The starting design is a 112-residue nanobody that lies against a mostly helical face of its target, the putative PIN-family toxin component of a toxin-antitoxin system from a Gemmatimonadota bacterium. All structures and outcomes here are computed, so each change in binding is a prediction rather than a measurement.

Target sequence: MSTDRVPRLVLDTNLFVGWIFRPQAPAPARILRDWSAGRLRVCTSPAVLREVRATLGRLPATALRRDVIFELLENPDVTEVLEEVADSGWRCADPEDDKFLHLALAAEADALLTSDRALLAVHDFPVPVLKSGQWLRESRRRTE

Starting nanobody: EVQLVESGGGLVQAGGSLRLSCVASGITIRRSLLAWYRQPPGNERDWVATIFIRIIAYADSVKGRFTVSRDNAKNTLYLQMNSLEPEDTATYYCWDYFNAIWGQGTLVTVSS

The predicted pose of the binder on its target:
């Protein structure tokens, strides 16, 4: 078993929405690049996938980019689905986002990526909660 | 550094065929989200086709006439254009969504 395994990330649904509407934005695009290449592993759960499907399914005129997201999410080479995610006891200001906290702990994630203030404000959470740009700046230092 | 270089453009008569190439360096084309766009004279760039893993999609105006494909060994994206029409006249660009980079473009002129 390799001791230099790829980073394990949990991604907020709004990262996908952001990329779909602004595919030229550099931070989300680089995350998707690294994900597709297998340089990072995305961890998700049935609860998070239901939110992603519902949210992306409502977006107009974006079927192609939505399909790209699902191609990655449904690829077991780069995405892990944790079928059972226990309630961690952690909460954020928006209860509908608690599932990301539970998932990040269950997956032993290296980071939870989000721009959501409710998630970013959780004090003392054991998994780093970062914006995509911050993750990329920090990961460049590790790989260089 | 990521680079995309298009080639294969030229002058062709209506009804003819042409194959464009986009050679990539600095990326592995097999796992890249790549597209062809075209810019007709005096107009904005229009989407033509996209390829990503198993996903292949075409603009309505080119369906059935154009085929996108790739050669992973040569790290090259292709656009086969058949049954060309004067309205297909444009500079054709390949685009890498993940790196946000364009190629230089290759001019296709379809004469009537």
């Amino acid at each position: 078993m390799s001791t230099d395994r790829v980073p394990r990330l949990v991604l907020d649904t709004n990262l996908f929405v952001g990329w779909i509407f602004r595919p030229q934005a550099p931070a989300p695009a680089r995350i998707l690049r690294d994900w597709s290449a297998g340089r990072l592993r995305v961890c998700t759960s049935p609860a998070v996938l239901r939110e992603v499907r519902a949210t992306l399914g409502r977006l107009p005129a974006t079927a192609l980019r939505r399909d790209v997201i699902f191609e990655l999410l449904e690829n077991p080479d780069v995405t892990e689905v944790l079928e059972e995610v226990a309630d961690s006891g952690w909460r954020c200001a928006d209860p509908e986002d608690d599932k990301f906290l539970h998932l990040a702990l269950a997956a032993e994630a290296d980071a939870l990526l989000t721009s959501d203030r409710a998630l970013l404000a959780v004090h003392d959470f054991p998994v780093p909660v970062l914006k995509s740009g911050q993750w990329l700046r920090e990961s460049r230092r590790r790989t260089e | 550094e990521v680079q995309l270089v298009e080639s294969g453009g030229g002058l062709v008569q209506a009804g003819g065929s042409l194959r464009l190439s986009c050679v990539a360096s600095g990326i592995t084309i097999r796992r890249s989200l790549l597209a062809w766009y075209r810019q007709p004279p005096g107009n904005e760039r229009d989407w033509v086709a996209t390829i990503f893993i198993r996903i292949i999609a075409y603009a309505d105006s080119v369906k059935g006439r154009f085929t996108v494909s790739r050669d992973n060994a040569k790290n090259t994206l292709y656009l086969q254009m058949n049954s060309l029409e004067p309205e297909d006249t444009a500079t054709y660009y390949c685009w890498d969504y993940f790196n946000a980079i364009w190629g230089q473009g290759t001019l296709v002129t379809v004469s009537s």

Numbering runs sequentially along each chain and follows no antibody scheme. The binder's CDR2 covers a helical stretch of the target that includes Leu64, Asp67, Val68, Glu71 and Leu72. CDR1 meets the target's Trp19, Ser36, Ala37 and Val68, while CDR3 reaches from the loop at Pro23 and Gln24 to the helix carrying Leu32, Arg33 and Ser36. Every substitution below is in the binder, and each trial is compared with the baseline, meaning the best design so far.

Trial 1 makes Ile53Lys and Ile55Val in CDR2. Ile53 rests against the target's Glu71, and Ile55 against Asp67, Val68 and Glu71. For this pair, the model expects binding to fall sharply. It finds no reliable placement for the variant, so there are no new contacts to read. Valine may be too short to cover the helix as isoleucine does, but this trial cannot separate the two substitutions.

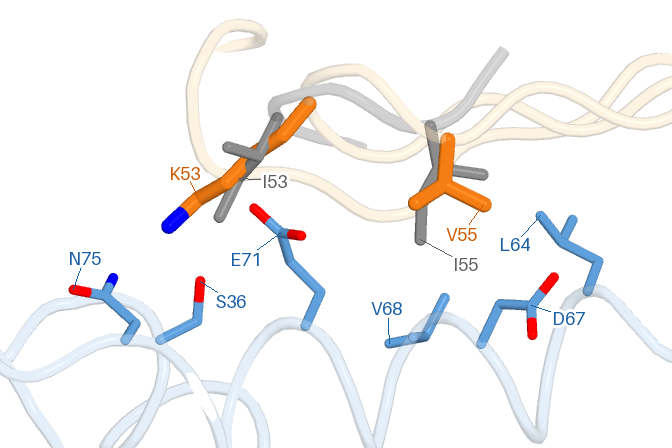
Ile53Lys and Ile55Val near the target's Asp67, Val68 and Glu71, with old side chains in gray, new ones in orange and target residues in blue. These views use one predicted model apiece and draw its polar contacts as dashes; a bond that most other predictions lack is treated as absent in the text.

Trial 2 combines Arg31Thr in CDR1 with Tyr97Leu in CDR3. Arg31 touches the target's Ser36 and Ala37 and makes a backbone hydrogen bond to Ser36, while Tyr97 leans on Pro23. This binder is predicted to bind much more strongly, and it becomes the baseline. Thr31 keeps all of arginine's contacts, and Leu97 reaches the target's Trp19 as well as Pro23. Elsewhere, the binder's Arg54 gains a backbone hydrogen bond to Glu71 and its Phe98 loses touch with Ser36. Leucine may fit better beside Trp19, and removing a positive charge near the target's Arg33 may help, so the credit stays shared.

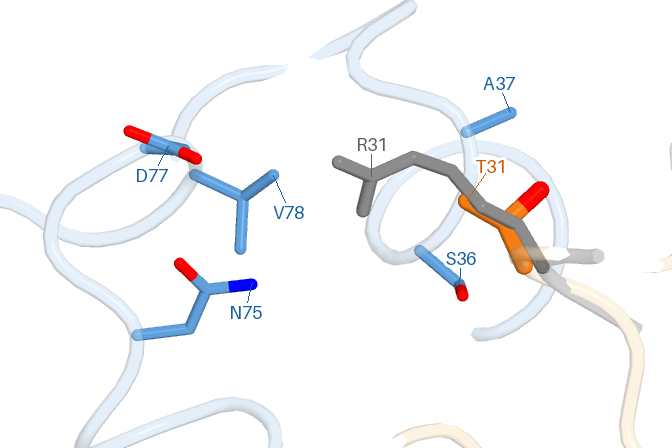
Arg31Thr beside the target's Ser36 and Ala37.

Trial 3 brings in Phe52Ala and Phe98Leu. In CDR2, Phe52 sits among the target's Ser36, Val68, Glu71 and Leu72, and in CDR3, Phe98 lies against Trp19, Leu32 and Arg33. Think of this pair as a large downgrade to predicted binding. The model cannot settle on a complex. Removing two aromatic rings at once probably leaves too much nonpolar surface uncovered.

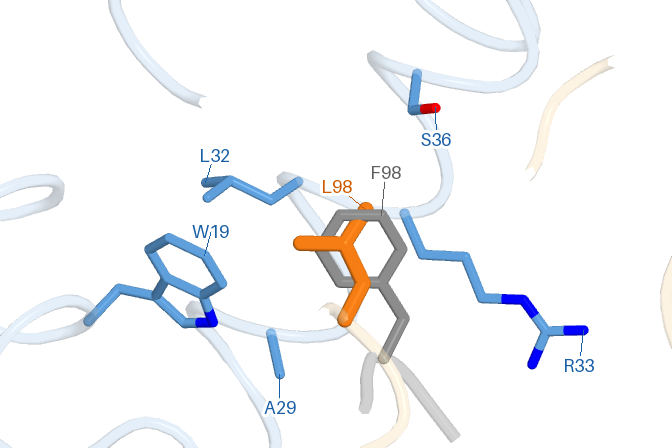
Phe98Leu among the target's Trp19, Leu32 and Arg33.

Trial 4 tests Leu33Phe in CDR1 and Thr50Trp in CDR2. Leu33 contacts the target's Trp19 and Val68, and Thr50 contacts Leu64. When the pair is modeled, the complex is strongly destabilized, and no dependable arrangement emerges. Both replacements are larger and go where the proteins already touch, so crowding by one or both is a reasonable guess.

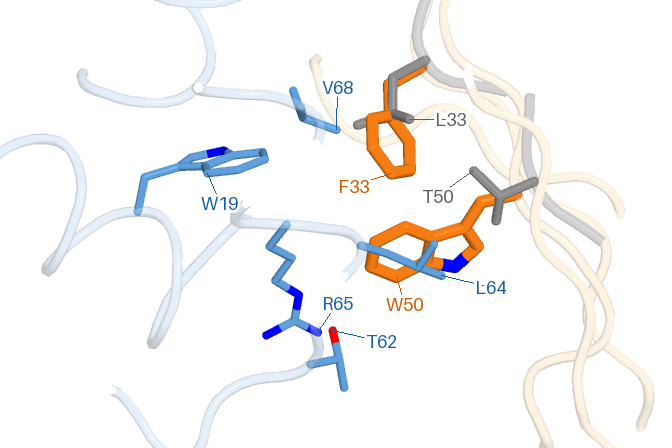
Leu33Phe and Thr50Trp facing the target's Trp19, Leu64 and Val68.

Trial 5 pairs Ile53Lys with Ala100Leu. Ile53 is still against the target's Glu71, and Ala100 in CDR3 only grazes Gln24. With these in place, the binder plausibly binds better, according to the model, and both are carried forward. Leu100 spreads over the target's Gln24, Pro26 and Ala29, while Lys53 stays against Glu71 without forming a salt bridge. The binder's Arg54 loses its backbone hydrogen bond, and Leu97 slips off Trp19.

The extra surface covered by leucine is the most visible explanation, although lysine near an acidic residue could contribute too. Since Lys53 is acceptable here, Ile55Val becomes the likelier cause of the loss in trial 1, bearing in mind that the background differs.

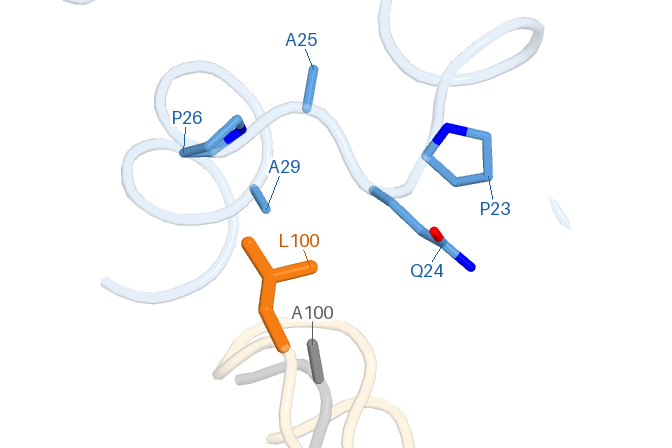
Ala100Leu next to the target's Gln24, Pro26 and Ala29.

Trial 6 makes the single substitution Leu97Gln, at a position that now rests only on the target's Pro23. The model expects binding to rise, and Gln97 joins the baseline. Glutamine merely brushes the target's Trp19, Pro23 and Ala29, so the contacts don't explain the gain. Perhaps a polar side chain is more comfortable in a spot that is only loosely packed.

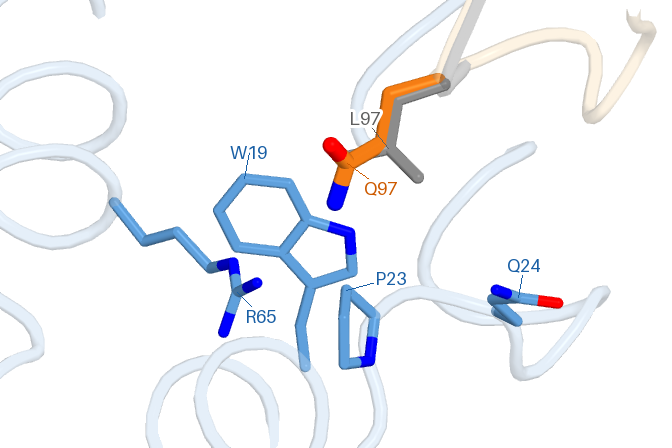
Leu97Gln near the target's Trp19 and Pro23.

Trial 7 introduces Phe52Asp and Phe98Trp. Phe52 contacts the target's Ser36, Val68, Glu71 and Leu72, and Phe98 contacts Trp19, Leu32 and Arg33. The variant is predicted to bind far more weakly than the baseline, and its position on the target is left uncertain. Aspartate would put a negative charge among nonpolar residues and next to Glu71, which could be enough by itself. That leaves little to conclude about tryptophan at 98.

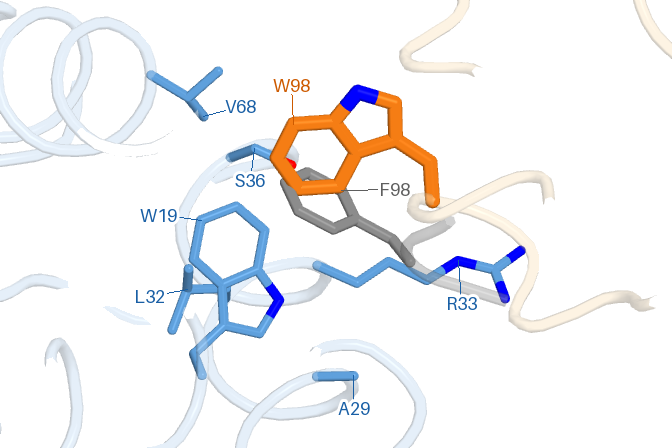
Phe98Trp with the target's Trp19, Leu32 and Arg33 around it.

Trial 8 tries Phe52Leu alone, replacing the ring that spans the target's Ser36, Val68, Glu71 and Leu72. In the prediction, this counts as a large downgrade to binding. Leu52 keeps only Val68, and a new hydrogen bond from the binder's Lys53 to the backbone of the target's Ser36 does not make up the difference. Because nothing else is substituted, this is direct evidence that position 52 matters. Being hydrophobic is apparently not enough, and the site seems to need the reach and flat face of the ring.

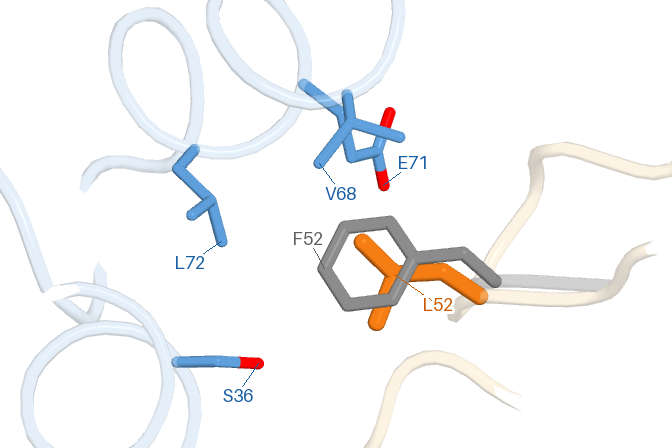
Phe52Leu amid the target's Ser36, Val68, Glu71 and Leu72.

Trial 9 combines Phe52Met with Asn99Tyr. Phe52 has the same four neighbors, and Asn99 in CDR3 hydrogen-bonds to the target's Arg33. Once these are modeled, the complex is destabilized. Met52 reaches Val68 and Leu72 but misses Ser36 and Glu71. Tyr99 lies against Arg33 without the hydrogen bond, and the binder's Leu100 loses Pro26. Methionine's length may make it a better stand-in than leucine, which would fit the milder loss, though the second substitution blurs the comparison.

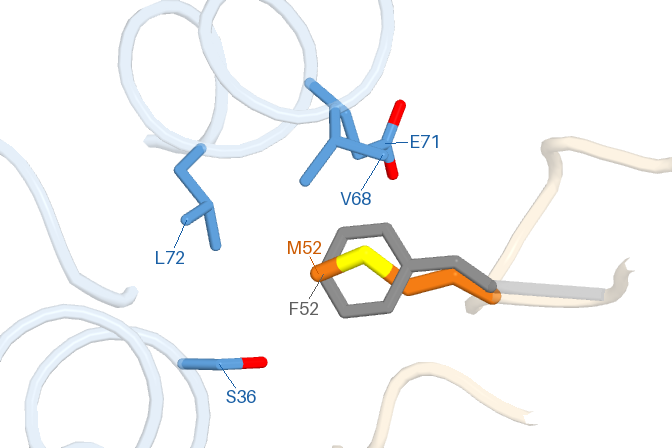
Phe52Met facing the target's Ser36, Val68, Glu71 and Leu72.

Trial 10 makes Gln97Trp and Phe98Val, side by side in CDR3. Gln97 lightly touches the target's Trp19, Pro23 and Ala29, while Phe98 sits against Trp19, Leu32 and Arg33. With this pair, the binder plausibly binds much worse, and the model offers no trustworthy complex. Valine probably cannot fill the space the ring leaves, and tryptophan next door may add crowding of its own.

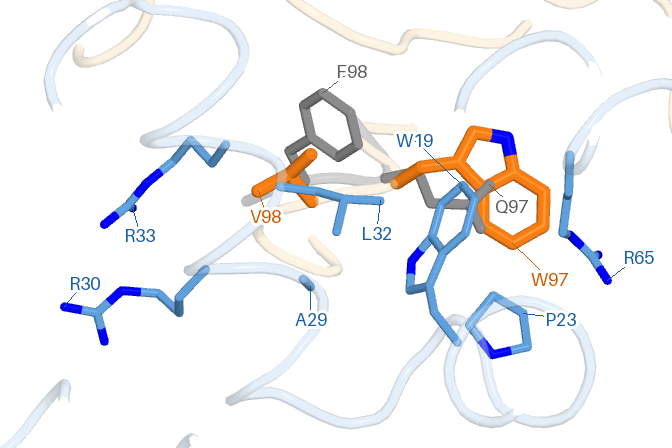
Gln97Trp and Phe98Val, laid onto the earlier design's pose, near the target's Trp19, Pro23, Leu32 and Arg33.

Trial 11 tests Phe98His with Leu100Pro. Phe98 covers the target's Trp19, Leu32 and Arg33, and Leu100 covers Gln24, Pro26 and Ala29. Here the model expects binding to fall steeply, and it cannot place the nanobody with any certainty. Histidine keeps a ring but is smaller and more polar, while proline shortens the side chain and constrains the backbone. Either could loosen the hold of CDR3.

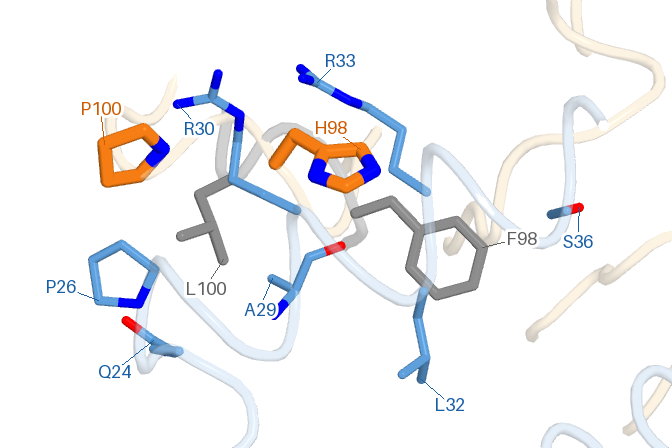
Phe98His and Leu100Pro, laid onto the earlier design's pose, by the target's Gln24, Pro26, Ala29, Leu32 and Arg33.

Trial 12 pairs Ile55Leu with Phe98Ile. Ile55 lies along the target's Asp67, Val68 and Glu71, and Phe98 against Trp19, Leu32 and Arg33. This binder is computed to bind far more weakly than the baseline, with no well-defined docking position. Both sites remain hydrophobic, which suggests that shape matters at one or both.

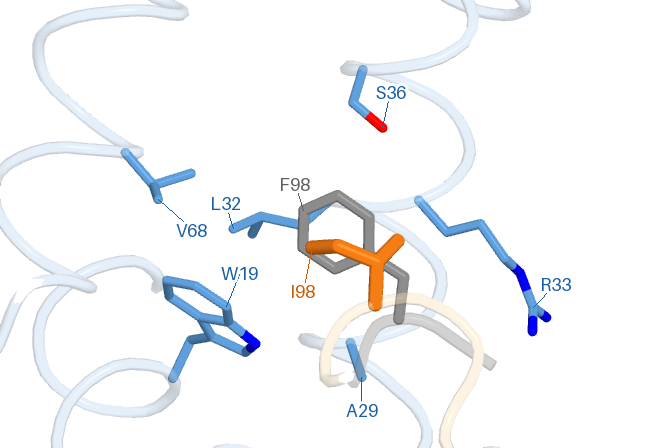
Phe98Ile beside the target's Trp19, Leu32 and Arg33.

Trial 13 introduces Ile55Pro and Ala57Val in CDR2. Ile55 contacts the target's Asp67, Val68 and Glu71, and Ala57 rests on Leu64. Think of these as a downgrade to expected binding. Pro55 only skims Leu64, Asp67 and Glu71, and Val57 has just a marginal contact with Leu64 despite being larger than alanine. The binder's Leu100 also loses Ala29. The likely reading is that CDR2 no longer lies snugly along the helix.

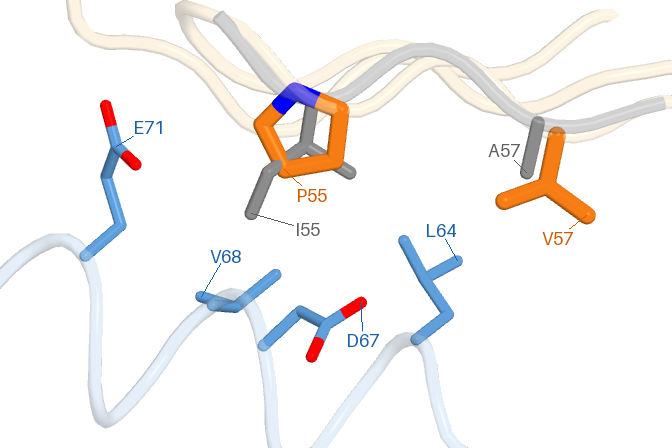
Ile55Pro and Ala57Val along the target's Leu64, Asp67, Val68 and Glu71.

Trial 14 makes Arg54His alone, replacing the CDR2 residue that forms a salt bridge with the target's Glu71. When it is modeled, the stability of the complex is essentially unaffected, and the baseline keeps Arg54. His54 only grazes Glu71, so the salt bridge seems to contribute little. That is common for ion pairs exposed to water, which competes for both charges.

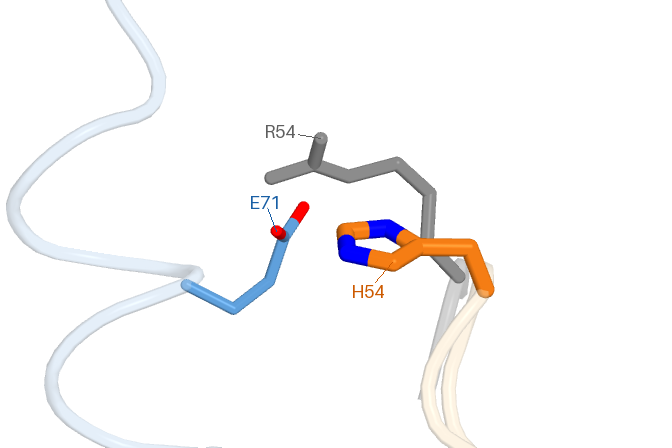
Arg54His next to the target's Glu71.

Trial 15 combines Phe98Tyr with Leu100Thr. Phe98 meets the target's Trp19, Leu32 and Arg33, and Leu100 meets Gln24, Pro26 and Ala29. With these in place, the prediction is that the binder plausibly binds much worse, and no convincing complex is found. Tyrosine's hydroxyl may lack room or a partner, and threonine would give up much of leucine's nonpolar coverage.

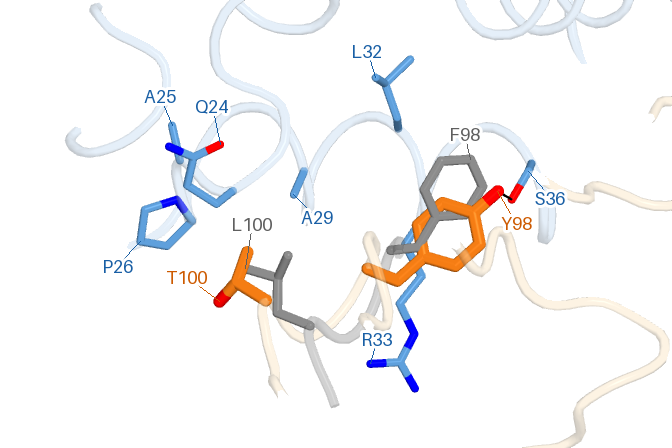
Phe98Tyr and Leu100Thr near the target's Gln24, Pro26, Ala29, Leu32 and Arg33.

Trial 16 makes Phe52Tyr and Phe98Tyr, adding a hydroxyl both to the ring by the target's Val68 and Leu72 and to the ring by Trp19 and Leu32. For this pair, the model expects a large drop in binding, and it gives no reliable pose. At least one of these sites appears unable to accommodate the extra polar group, though the trial doesn't say which.

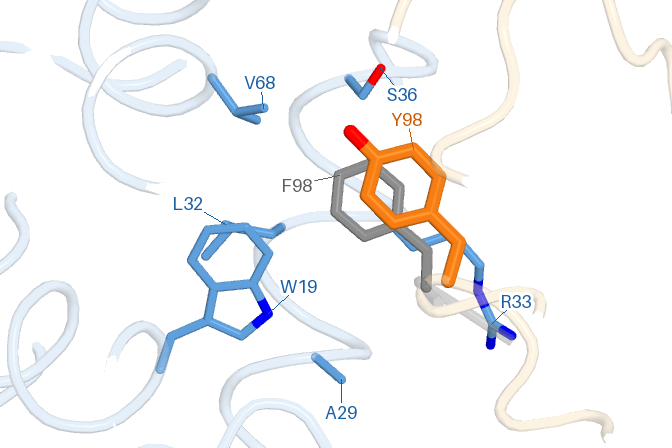
Phe98Tyr among the target's Trp19, Leu32 and Arg33.

The best design overall is the one from trial 6, which carries Arg31Thr, Ile53Lys, Tyr97Gln (by way of leucine) and Ala100Leu. It is predicted to bind far better than the start, and the model is confident about its interface.

Final nanobody: EVQLVESGGGLVQAGGSLRLSCVASGITIRTSLLAWYRQPPGNERDWVATIFKRIIAYADSVKGRFTVSRDNAKNTLYLQMNSLEPEDTATYYCWDQFNLIWGQGTLVTVSS

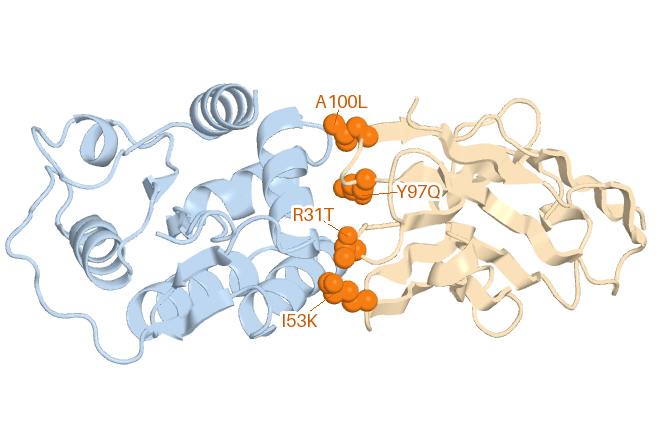
The whole final complex, with the target in pale blue, the binder in pale orange and the side chains that differ from the start as orange spheres.

For this target, the predictions favor a binder built around two phenylalanines. Phe52, against the target's Ser36, Val68, Glu71 and Leu72, has the firmest support, since leucine alone causes a large predicted loss. Phe98 covers Trp19, Leu32 and Arg33, and every variant that replaces it fares far worse, although each also carries a second substitution. Around these, the predictions favor isoleucine at 55 along the helix and leucine at 100 over Gln24, Pro26 and Ala29, with that same caveat about paired changes.

Polar side chains suit the remaining spots: threonine at 31 with its backbone hydrogen bond to Ser36, lysine at 53, glutamine at 97, and asparagine at 99 bonded to Arg33. Position 54 takes arginine or histidine about equally well. The predictions argue against shrinking either phenylalanine or making it more polar, enlarging positions 33 and 50 together, and putting proline at 55 or 100.